Reshaping a two-helix minibinder against a Thauera ATPase

A leucine at the end of a helix, flanked by a lysine and a glycine, offered a greasy patch amid the charged side chains of this site. The target was an ATPase AAA-type core domain-containing protein from Thauera, and the binder had 64 residues. All structures and shifts in binding came from computation, not experiment.

Target sequence: MNCQIKYKPTTLADVIYPNESVREFINTVARGDLIQNIIFYGPNGTGKTTVADLLPYAISGESAIVEEKDYSELLDQKDLKDYIQRQCQLTKLGDENARYYLVLHEFDNATKNLVKLWTALDSFADRITLFATTNNQMAIHQSIRSRCRCVEFPAISVHSFLPRATSILANENIAITQAELVKQLSVVKTGDLRGYLNQLDDLIATRKTPIPPKRLQLTVL

Starting binder: SKEEKRKKIREVLKRLRKEFFKKEDEAEKKHAKSGDKEALREDQKAIEKEIKAEFEKDLAEIKQ

Co-folded model of the target and the binder:
């Protein structure tokens, strides 16, 4: 079994959000009810990249005008403000509400061209939306942070993953008590989605051999 | 799949971006000596309409 392939998040609904406030915020943005530059920060494997990649399509549909780059690739541009201005002209290929979505990954250690980036965000606010990811919020200059909503995606707690784990195991016809499932998931110290799904693969492999239900054994113990 | 369609659309946009900016640069050169801003803007509108029509055609092919 490979839970990474079968159960990887492919929709915003499949993302494990850190709390209801973040879920409600992302849903508001996804409906197009709020135009917001966003920085998602936290460790790898927490869903932040998935959200950043999917939001443009949730807001503007499958023909959304999206550019996905690592920030290091963006720094290769000779004149970053001019580059962004020209990219924003692509919104003329869409309807009157079209936006240019710039999705930046690994948005760390940005020391050069930051003035040009936040100047472009200000100058073209009516046409550009930025969704960025980083492992370290403190690596982002305050002037960029002040122009964005910063949203934490921390390591996924066992509590946060437990409903997804329960659903997956039910779909795979694996019987397990909640107490034992919590114990198995607690092995994943990193709190990343890959780690949790790998743990479920191990659990499924060891439990495909039928084990008598604990309920049927209660009278013996 | 949706991800495959998105990838195709991004490649179309990447190609059309190059064509759009090439035509915009040519229009700016055409009017550089005269400085006729109204003539430049009319050429820009024609370029926008042409590239938009090409994008809509390519989108229709991807979506079928």
């Amino acid at each position: 079994m490979n839970c990474q392939i079968k159960y990887k998040p492919t929709t915003l609904a499949d993302v494990i959000y850190p709390n209801e406030s973040v879920r409600e915020f992302i849903n508001t943005v996804a409906r197009g009810d709020l135009i917001q530059n966003i920085i998602f920060y936290g460790p790898n494997g927490t869903g932040k990249t998935t959200v950043a990649d999917l939001l443009p399509y949730a807001i503007s549909g499958e023909s959304a005008i999206v550019e996905e780059k690592d920030y290091s690739e963006l720094l290769d541009q000779k004149d970053l403000k001019d580059y962004i201005q020209r990219q924003c002209q692509l919104t003329k290929l869409g309807d009157e509400n079209a936006r240019y979505y710039l999705v930046l990954h690994e948005f760390d250690n940005a020391t050069k061209n930051l003035v040009k980036l936040w100047t472009a965000l200000d100058s073209f606010a009516d046409r550009i939306t930025l969704f960025a990811t980083t492992n370290n919020q403190m690596a982002i200059h305050q002037s960029i942070r002040s122009r964005c909503r910063c949203v934490e995606f921390p390591a996924i707690s066992v509590h946060s993953f437990l409903p997804r784990a329960t659903s997956i195991l039910a779909n795979e016809n694996i019987a397990i008590t909640q107490a034992e499932l919590v114990k198995q998931l607690s092995v994943v110290k990193t709190g990343d989605l890959r780690g949790y799904l790998n743990q479920l693969d191990d659990l499924i492999a060891t439990r495909k051999t039928p084990i008598p239900p604990k309920r049927l054994q209660l009278t013996v113990l | 799949s949706k991800e495959e369609k998105r990838k195709k659309i991004r490649e179309v946009l990447k190609r059309l971006r190059k064509e759009f900016f090439k035509k915009e640069d040519e229009a700016e050169k055409k009017h550089a000596k005269s400085g006729d801003k109204e003539a430049l803007r009319e050429d820009q509108k024609a370029i926008e309409k042409e590239i938009k029509a090409e994008f809509e055609k390519d989108l229709a092919e991807i979506k079928q």

Each design made one replacement in the binder and was compared with the parent sequence, the best found up to that point.

The first design changed glutamate 48 to lysine. In the binder's second helix, Glu48 had rested against the target's Lys92 and formed a salt bridge with it. The replacement was predicted to impair binding. No reliable bound arrangement emerged, probably because attraction had become repulsion between two positive charges.

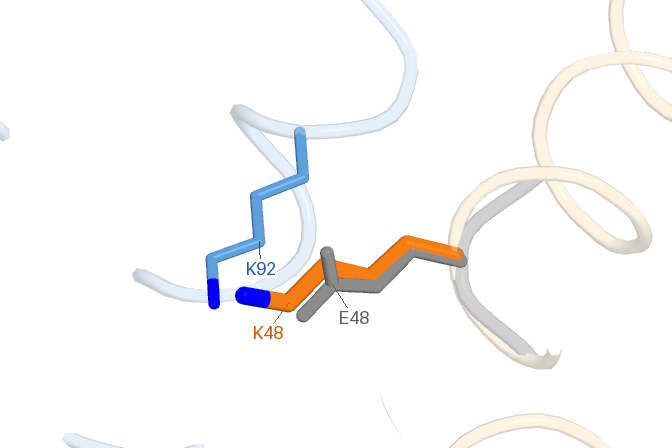
Glutamate 48 to lysine, overlaid on the parent's pose near target Lys92, with the old side chain gray, the new one orange and the target blue. These views use one predicted model apiece and draw its polar contacts as dashes; the text follows the consensus of the predictions, so the two can differ.

Near the start of the first helix, changing lysine 2 to serine altered a residue that only grazed the target's Glu62. Predicted affinity held steady. Serine grazed it too, and although some polar contacts disappeared elsewhere, the position seemed to contribute little.

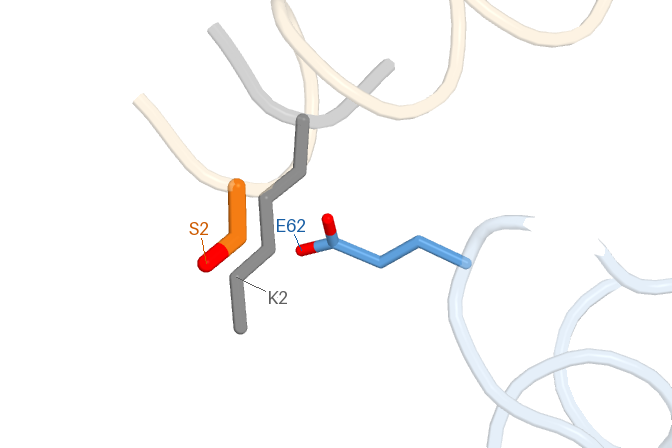
Lysine 2 to serine, beside target Glu62.

The next replacement was arginine 41 to aspartate, in the second helix, where Arg41 had placed its positive charge near the target's Lys92. The design matched the parent in silico. Aspartate found no lasting partner, and the apparent repulsion had probably cost little.

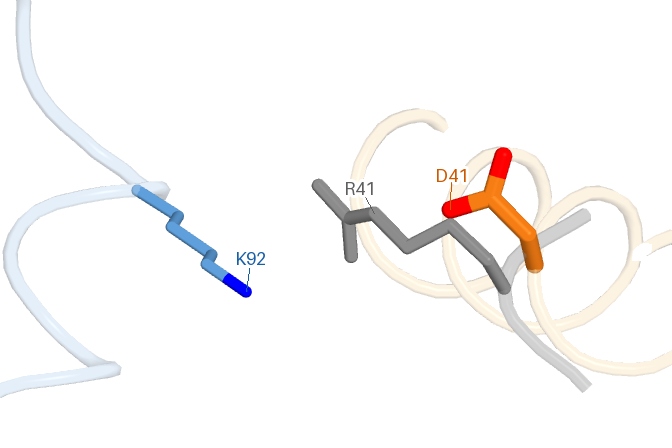
Arginine 41 to aspartate, near target Lys92.

Changing isoleucine 51 to arginine altered a second-helix residue that lay against the target's Leu93. Predicted affinity fell sharply. The binder could no longer be placed with confidence, which suggested that a long, charged side chain was ill suited to covering this hydrophobic patch.

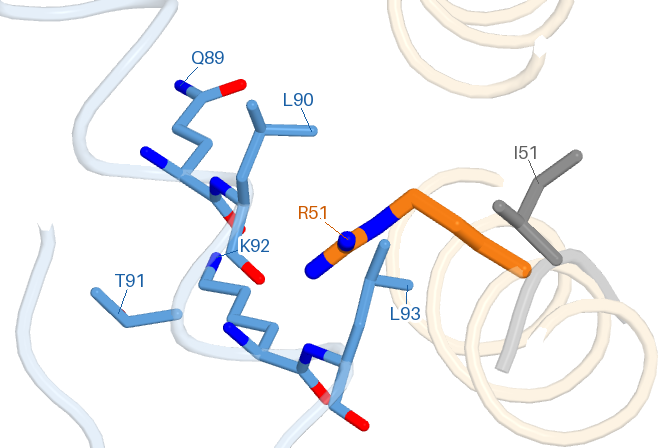
Isoleucine 51 to arginine, overlaid on the parent's pose near target Gln89 through Leu93.

One turn along came phenylalanine 55 to tryptophan. Phe55 had only brushed the target's Ser63 and Leu93. This replacement was expected to help, and it entered the parent sequence. The larger ring settled against both residues, apparently filling space that phenylalanine left open, even though the binder's Arg10 lost a salt bridge and its Arg17 a hydrogen bond.

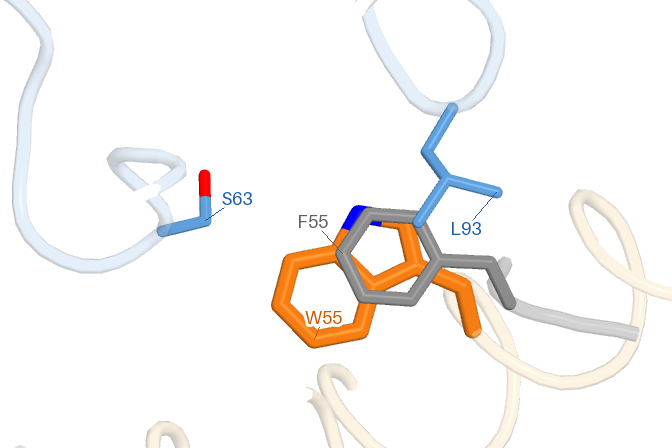
Phenylalanine 55 to tryptophan, with target Ser63 and Leu93.

Another design changed arginine 41 to tryptophan, again removing the positive charge near the target's Lys92. Predicted affinity stayed about level. Like aspartate, tryptophan made no steady contact, so this position probably lay outside the working interface.

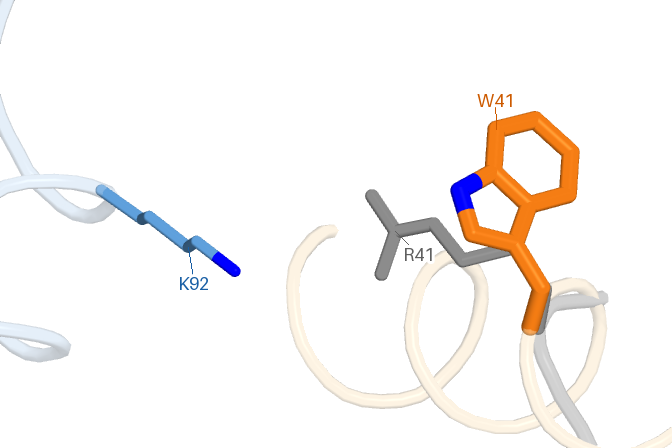
Arginine 41 to tryptophan, near target Lys92.

In the first helix, changing phenylalanine 21 to tyrosine added a hydroxyl to a ring that lay across the target's Arg86, Gln87 and Leu90. It was expected neither to help nor to hurt. The binder shifted, and tyrosine met the target's Tyr83 and Arg86. The binder's Arg17 gained a salt bridge to target Glu67 while its Asp25 lost one to Arg86, so gains and losses may have cancelled.

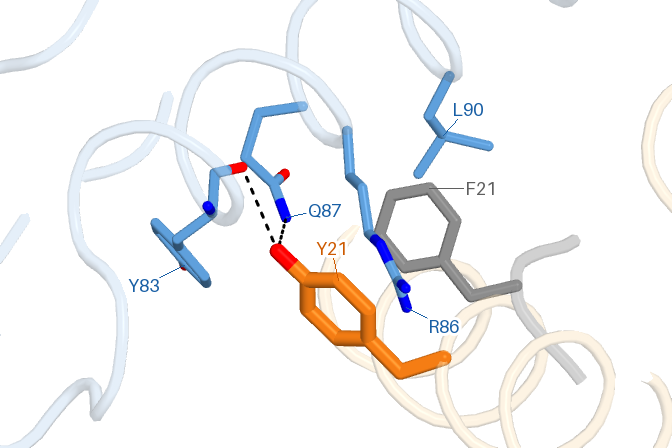
Phenylalanine 21 to tyrosine, with target Tyr83, Arg86, Gln87 and Leu90.

The replacement of leucine 59 to methionine involved a second-helix residue seated on the target's Ser63. The design underperformed in silico. Methionine still reached Ser63, but the binder's Trp55 lost contact with target Leu93. Branched leucine may have supported its neighbour better than the more flexible methionine, and polar contacts regained elsewhere did not compensate.

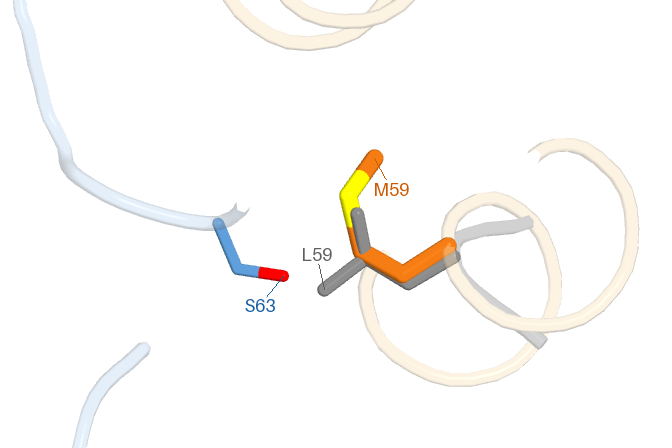
Leucine 59 to methionine, against target Ser63.

Next was glutamate 3 to phenylalanine, at a first-helix position that scarcely reached the target's Lys8. Predicted binding was essentially unchanged. The ring did lean on Lys8, but a contact at the rim was apparently worth little.

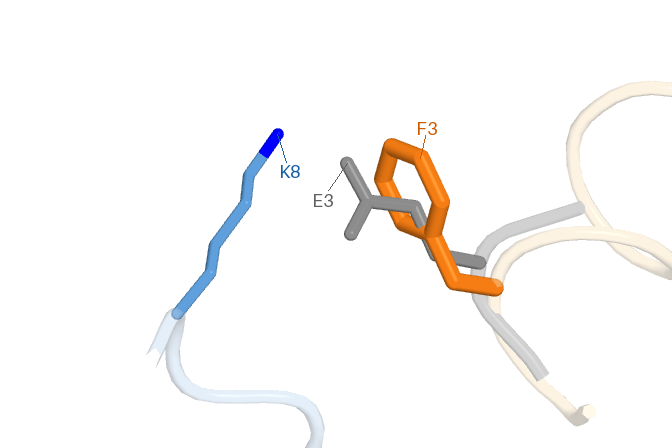
Glutamate 3 to phenylalanine, beside target Lys8.

Changing phenylalanine 21 to leucine removed the ring from the target's Arg86, Gln87 and Leu90. Predicted affinity fell. Leucine touched only Arg86. Since tyrosine had been tolerated, this surface seemed to need a broad aromatic face, and hydrophobicity alone did not suffice.

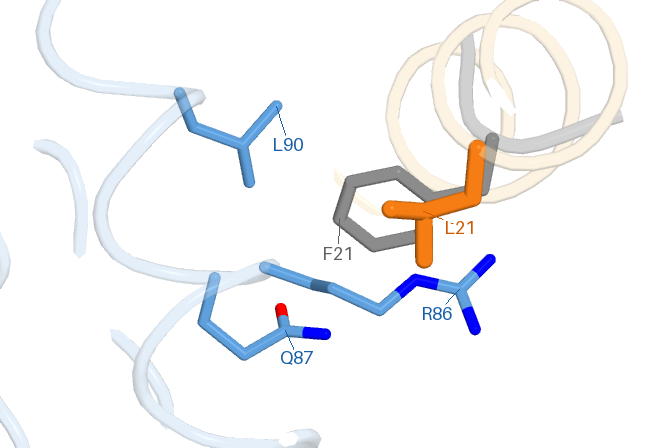
Phenylalanine 21 to leucine, with target Arg86, Gln87 and Leu90.

A further design changed lysine 2 to asparagine, where the lysine had made glancing contact with the target's Glu62. It performed much like the parent in silico. Asparagine had no stable partner, consistent with the indifference shown to serine.

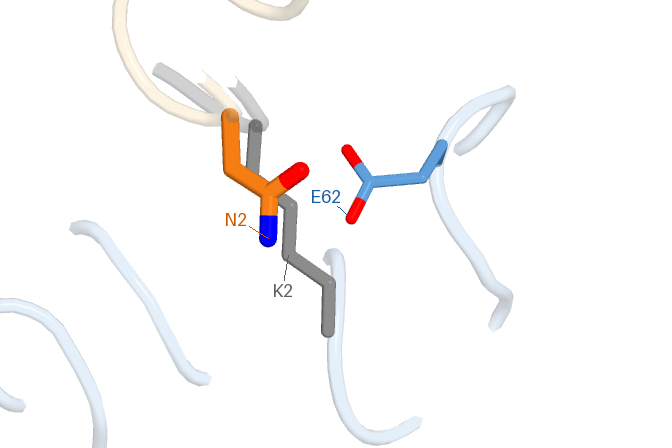
Lysine 2 to asparagine, near target Glu62.

In the middle of the first helix came arginine 17 to lysine. In the parent sequence, Arg17 lay against the target's Leu90. Predicted affinity rose sharply, and the replacement was kept. Lysine still touched Leu90, but also packed against the target's Glu67, formed a salt bridge with it and hydrogen-bonded to Gln87. Its compact charged tip probably fitted between these partners better than arginine's wide one, outweighing the nearby positive charge of target Lys69.

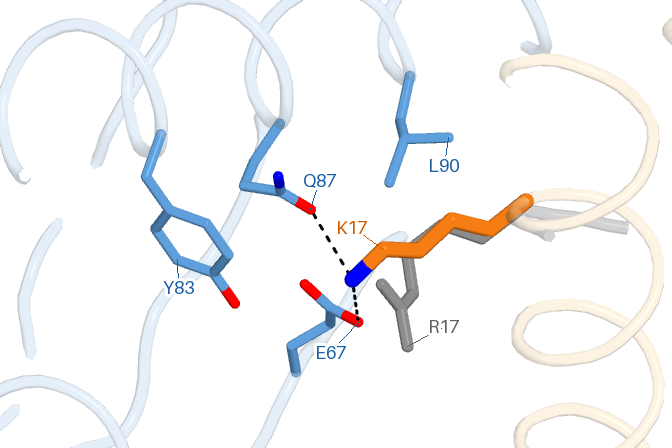
Arginine 17 to lysine, with target Glu67, Tyr83, Gln87 and Leu90.

In the loop between the binder's helices, changing lysine 33 to arginine altered a residue with no steady target contact. No real change in binding was predicted. Arginine likewise found no partner, presumably being too far away.

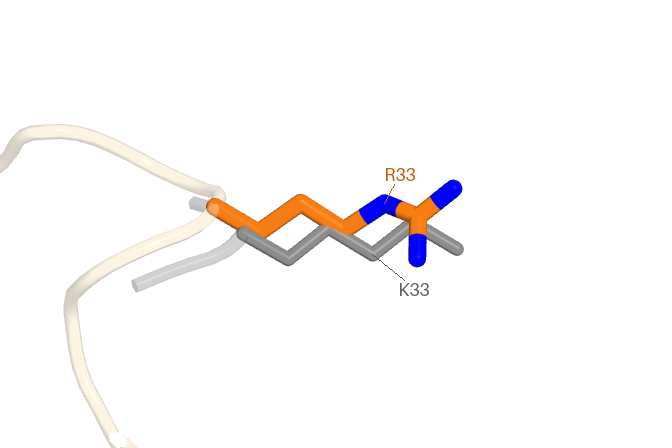
Lysine 33 to arginine, with no target residue near enough to draw.

At the end of the second helix, the replacement was lysine 63 to leucine. Lys63 also lacked a stable contact. The change was predicted to improve binding and joined the parent sequence. Leucine lay against the target's Glu62, plausibly extending the interface by covering the nonpolar stem of that side chain.

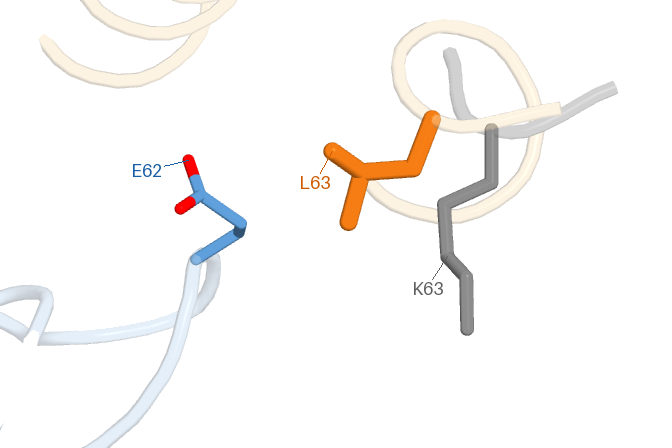
Lysine 63 to leucine, against target Glu62.

Changing glutamate 48 to aspartate shortened the acidic side chain that rested on the target's Lys92. The design badly underperformed in silico. Aspartate kept that contact and even formed a salt bridge, so the contacts did not explain the loss. Its shorter reach or weaker preference for helices may have been responsible. Taken with the lysine result, this suggested that both charge and shape mattered.

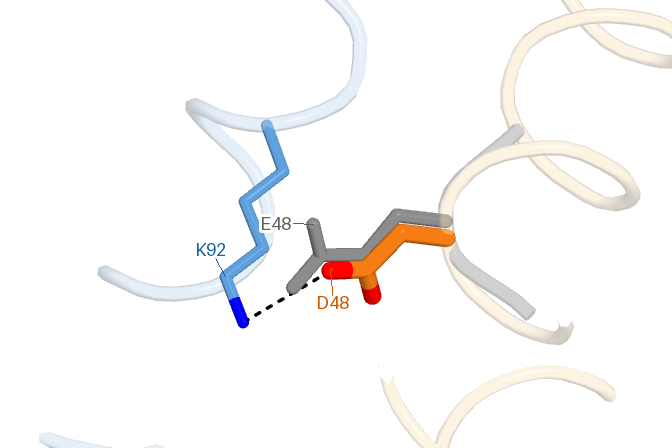
Glutamate 48 to aspartate, with target Lys92.

The following design changed tryptophan 55 to phenylalanine, restoring the original residue where Trp55 now rested on the target's Leu93. This was expected to hurt greatly. Phenylalanine touched Ser63 instead, while the binder's Leu13 lost target Ile65 and its Lys17 stopped packing on Glu67. The large ring thus appeared to help seat both helices.

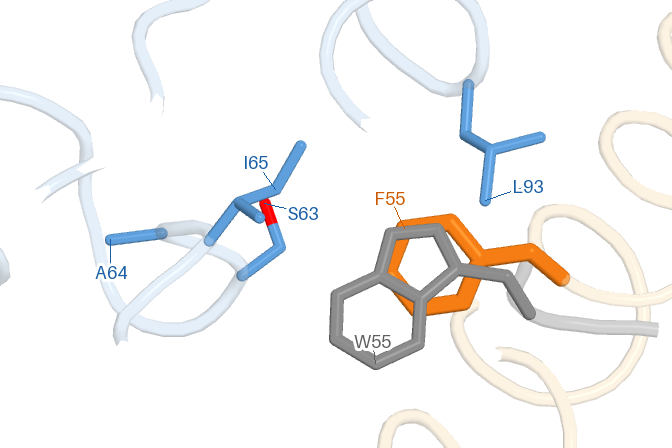
Tryptophan 55 to phenylalanine, with target Ser63, Ala64, Ile65 and Leu93.

Then came lysine 52 to tryptophan, in the second helix. Lys52 had lain along the target's Leu93 and hydrogen-bonded to the backbone of Gly94. Predicted affinity fell steeply. Tryptophan touched both residues but lacked the hydrogen bond, and the binder's Glu48 slipped from target Lys92. Extra bulk apparently could not replace a slender stem with a well-placed polar tip.

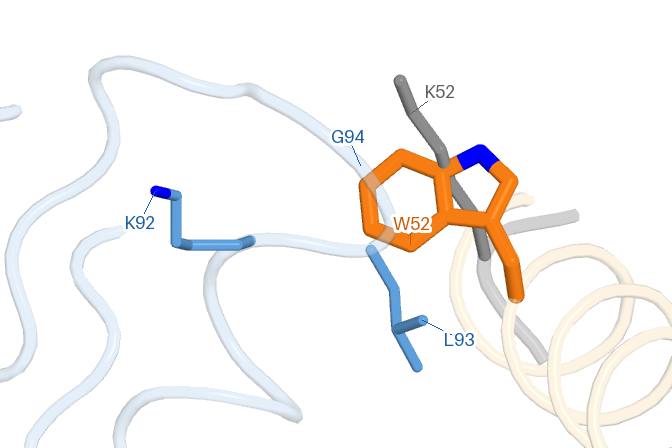
Lysine 52 to tryptophan, with target Lys92, Leu93 and Gly94.

Changing arginine 10 to glutamine altered a first-helix residue that hydrogen-bonded to the target's Tyr57. The replacement was predicted to impair binding. Glutamine packed on Tyr57 and bonded to the backbone of target Glu62 and Ala64, but the binder's Lys17 lost its salt bridge to Glu67. The shorter side chain may have drawn the helix out of position.

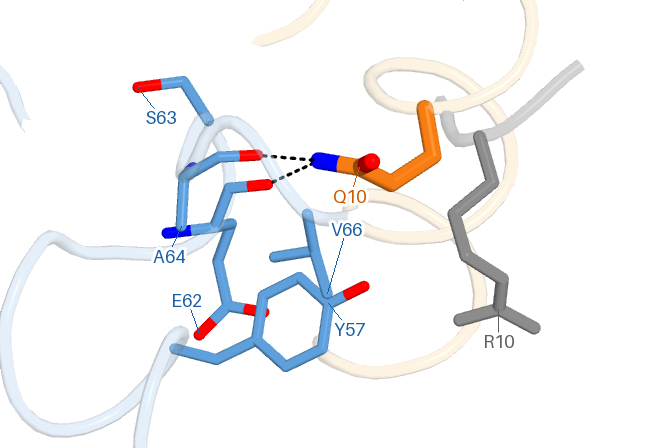
Arginine 10 to glutamine, with target Tyr57, Glu62, Ser63, Ala64 and Val66.

The best design carried three replacements: phenylalanine 55 to tryptophan, arginine 17 to lysine and lysine 63 to leucine. It far outperformed the starting binder in silico, with a confidently modelled interface.

Final binder: SKEEKRKKIREVLKRLKKEFFKKEDEAEKKHAKSGDKEALREDQKAIEKEIKAEWEKDLAEILQ

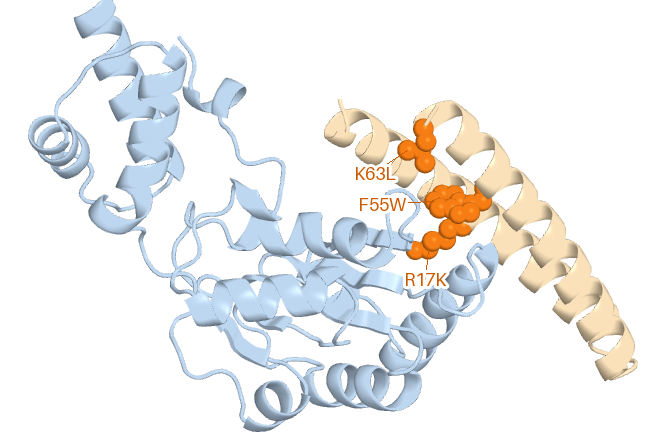
The final complex, with the target pale blue, the binder pale orange and the replaced side chains as orange spheres.

The predictions favored a binder that surrounded the target's Leu93 with hydrophobic Ile51, the large ring of Trp55 and the stem of Lys52, whose tip reached the backbone of target Gly94. Beside that cluster, they preferred glutamate at binder position 48 against target Lys92, and leucines at 59 and 63 against target Ser63 and Glu62. On the first helix, they favored Lys17 between the target's Glu67, Gln87 and Leu90, an aromatic ring at 21 over target Arg86, and Arg10 facing target Tyr57.

They argued against arginine at binder position 51, bulky tryptophan at 52, smaller side chains at 21 or 55, lysine or aspartate at 48, methionine at 59 and glutamine at 10. Binder positions 2, 3, 33 and 41 were indifferent to the replacements tried. Conserving a charge did not guarantee an unchanged prediction, and new contacts were not expected to help when they came at the expense of the central ones.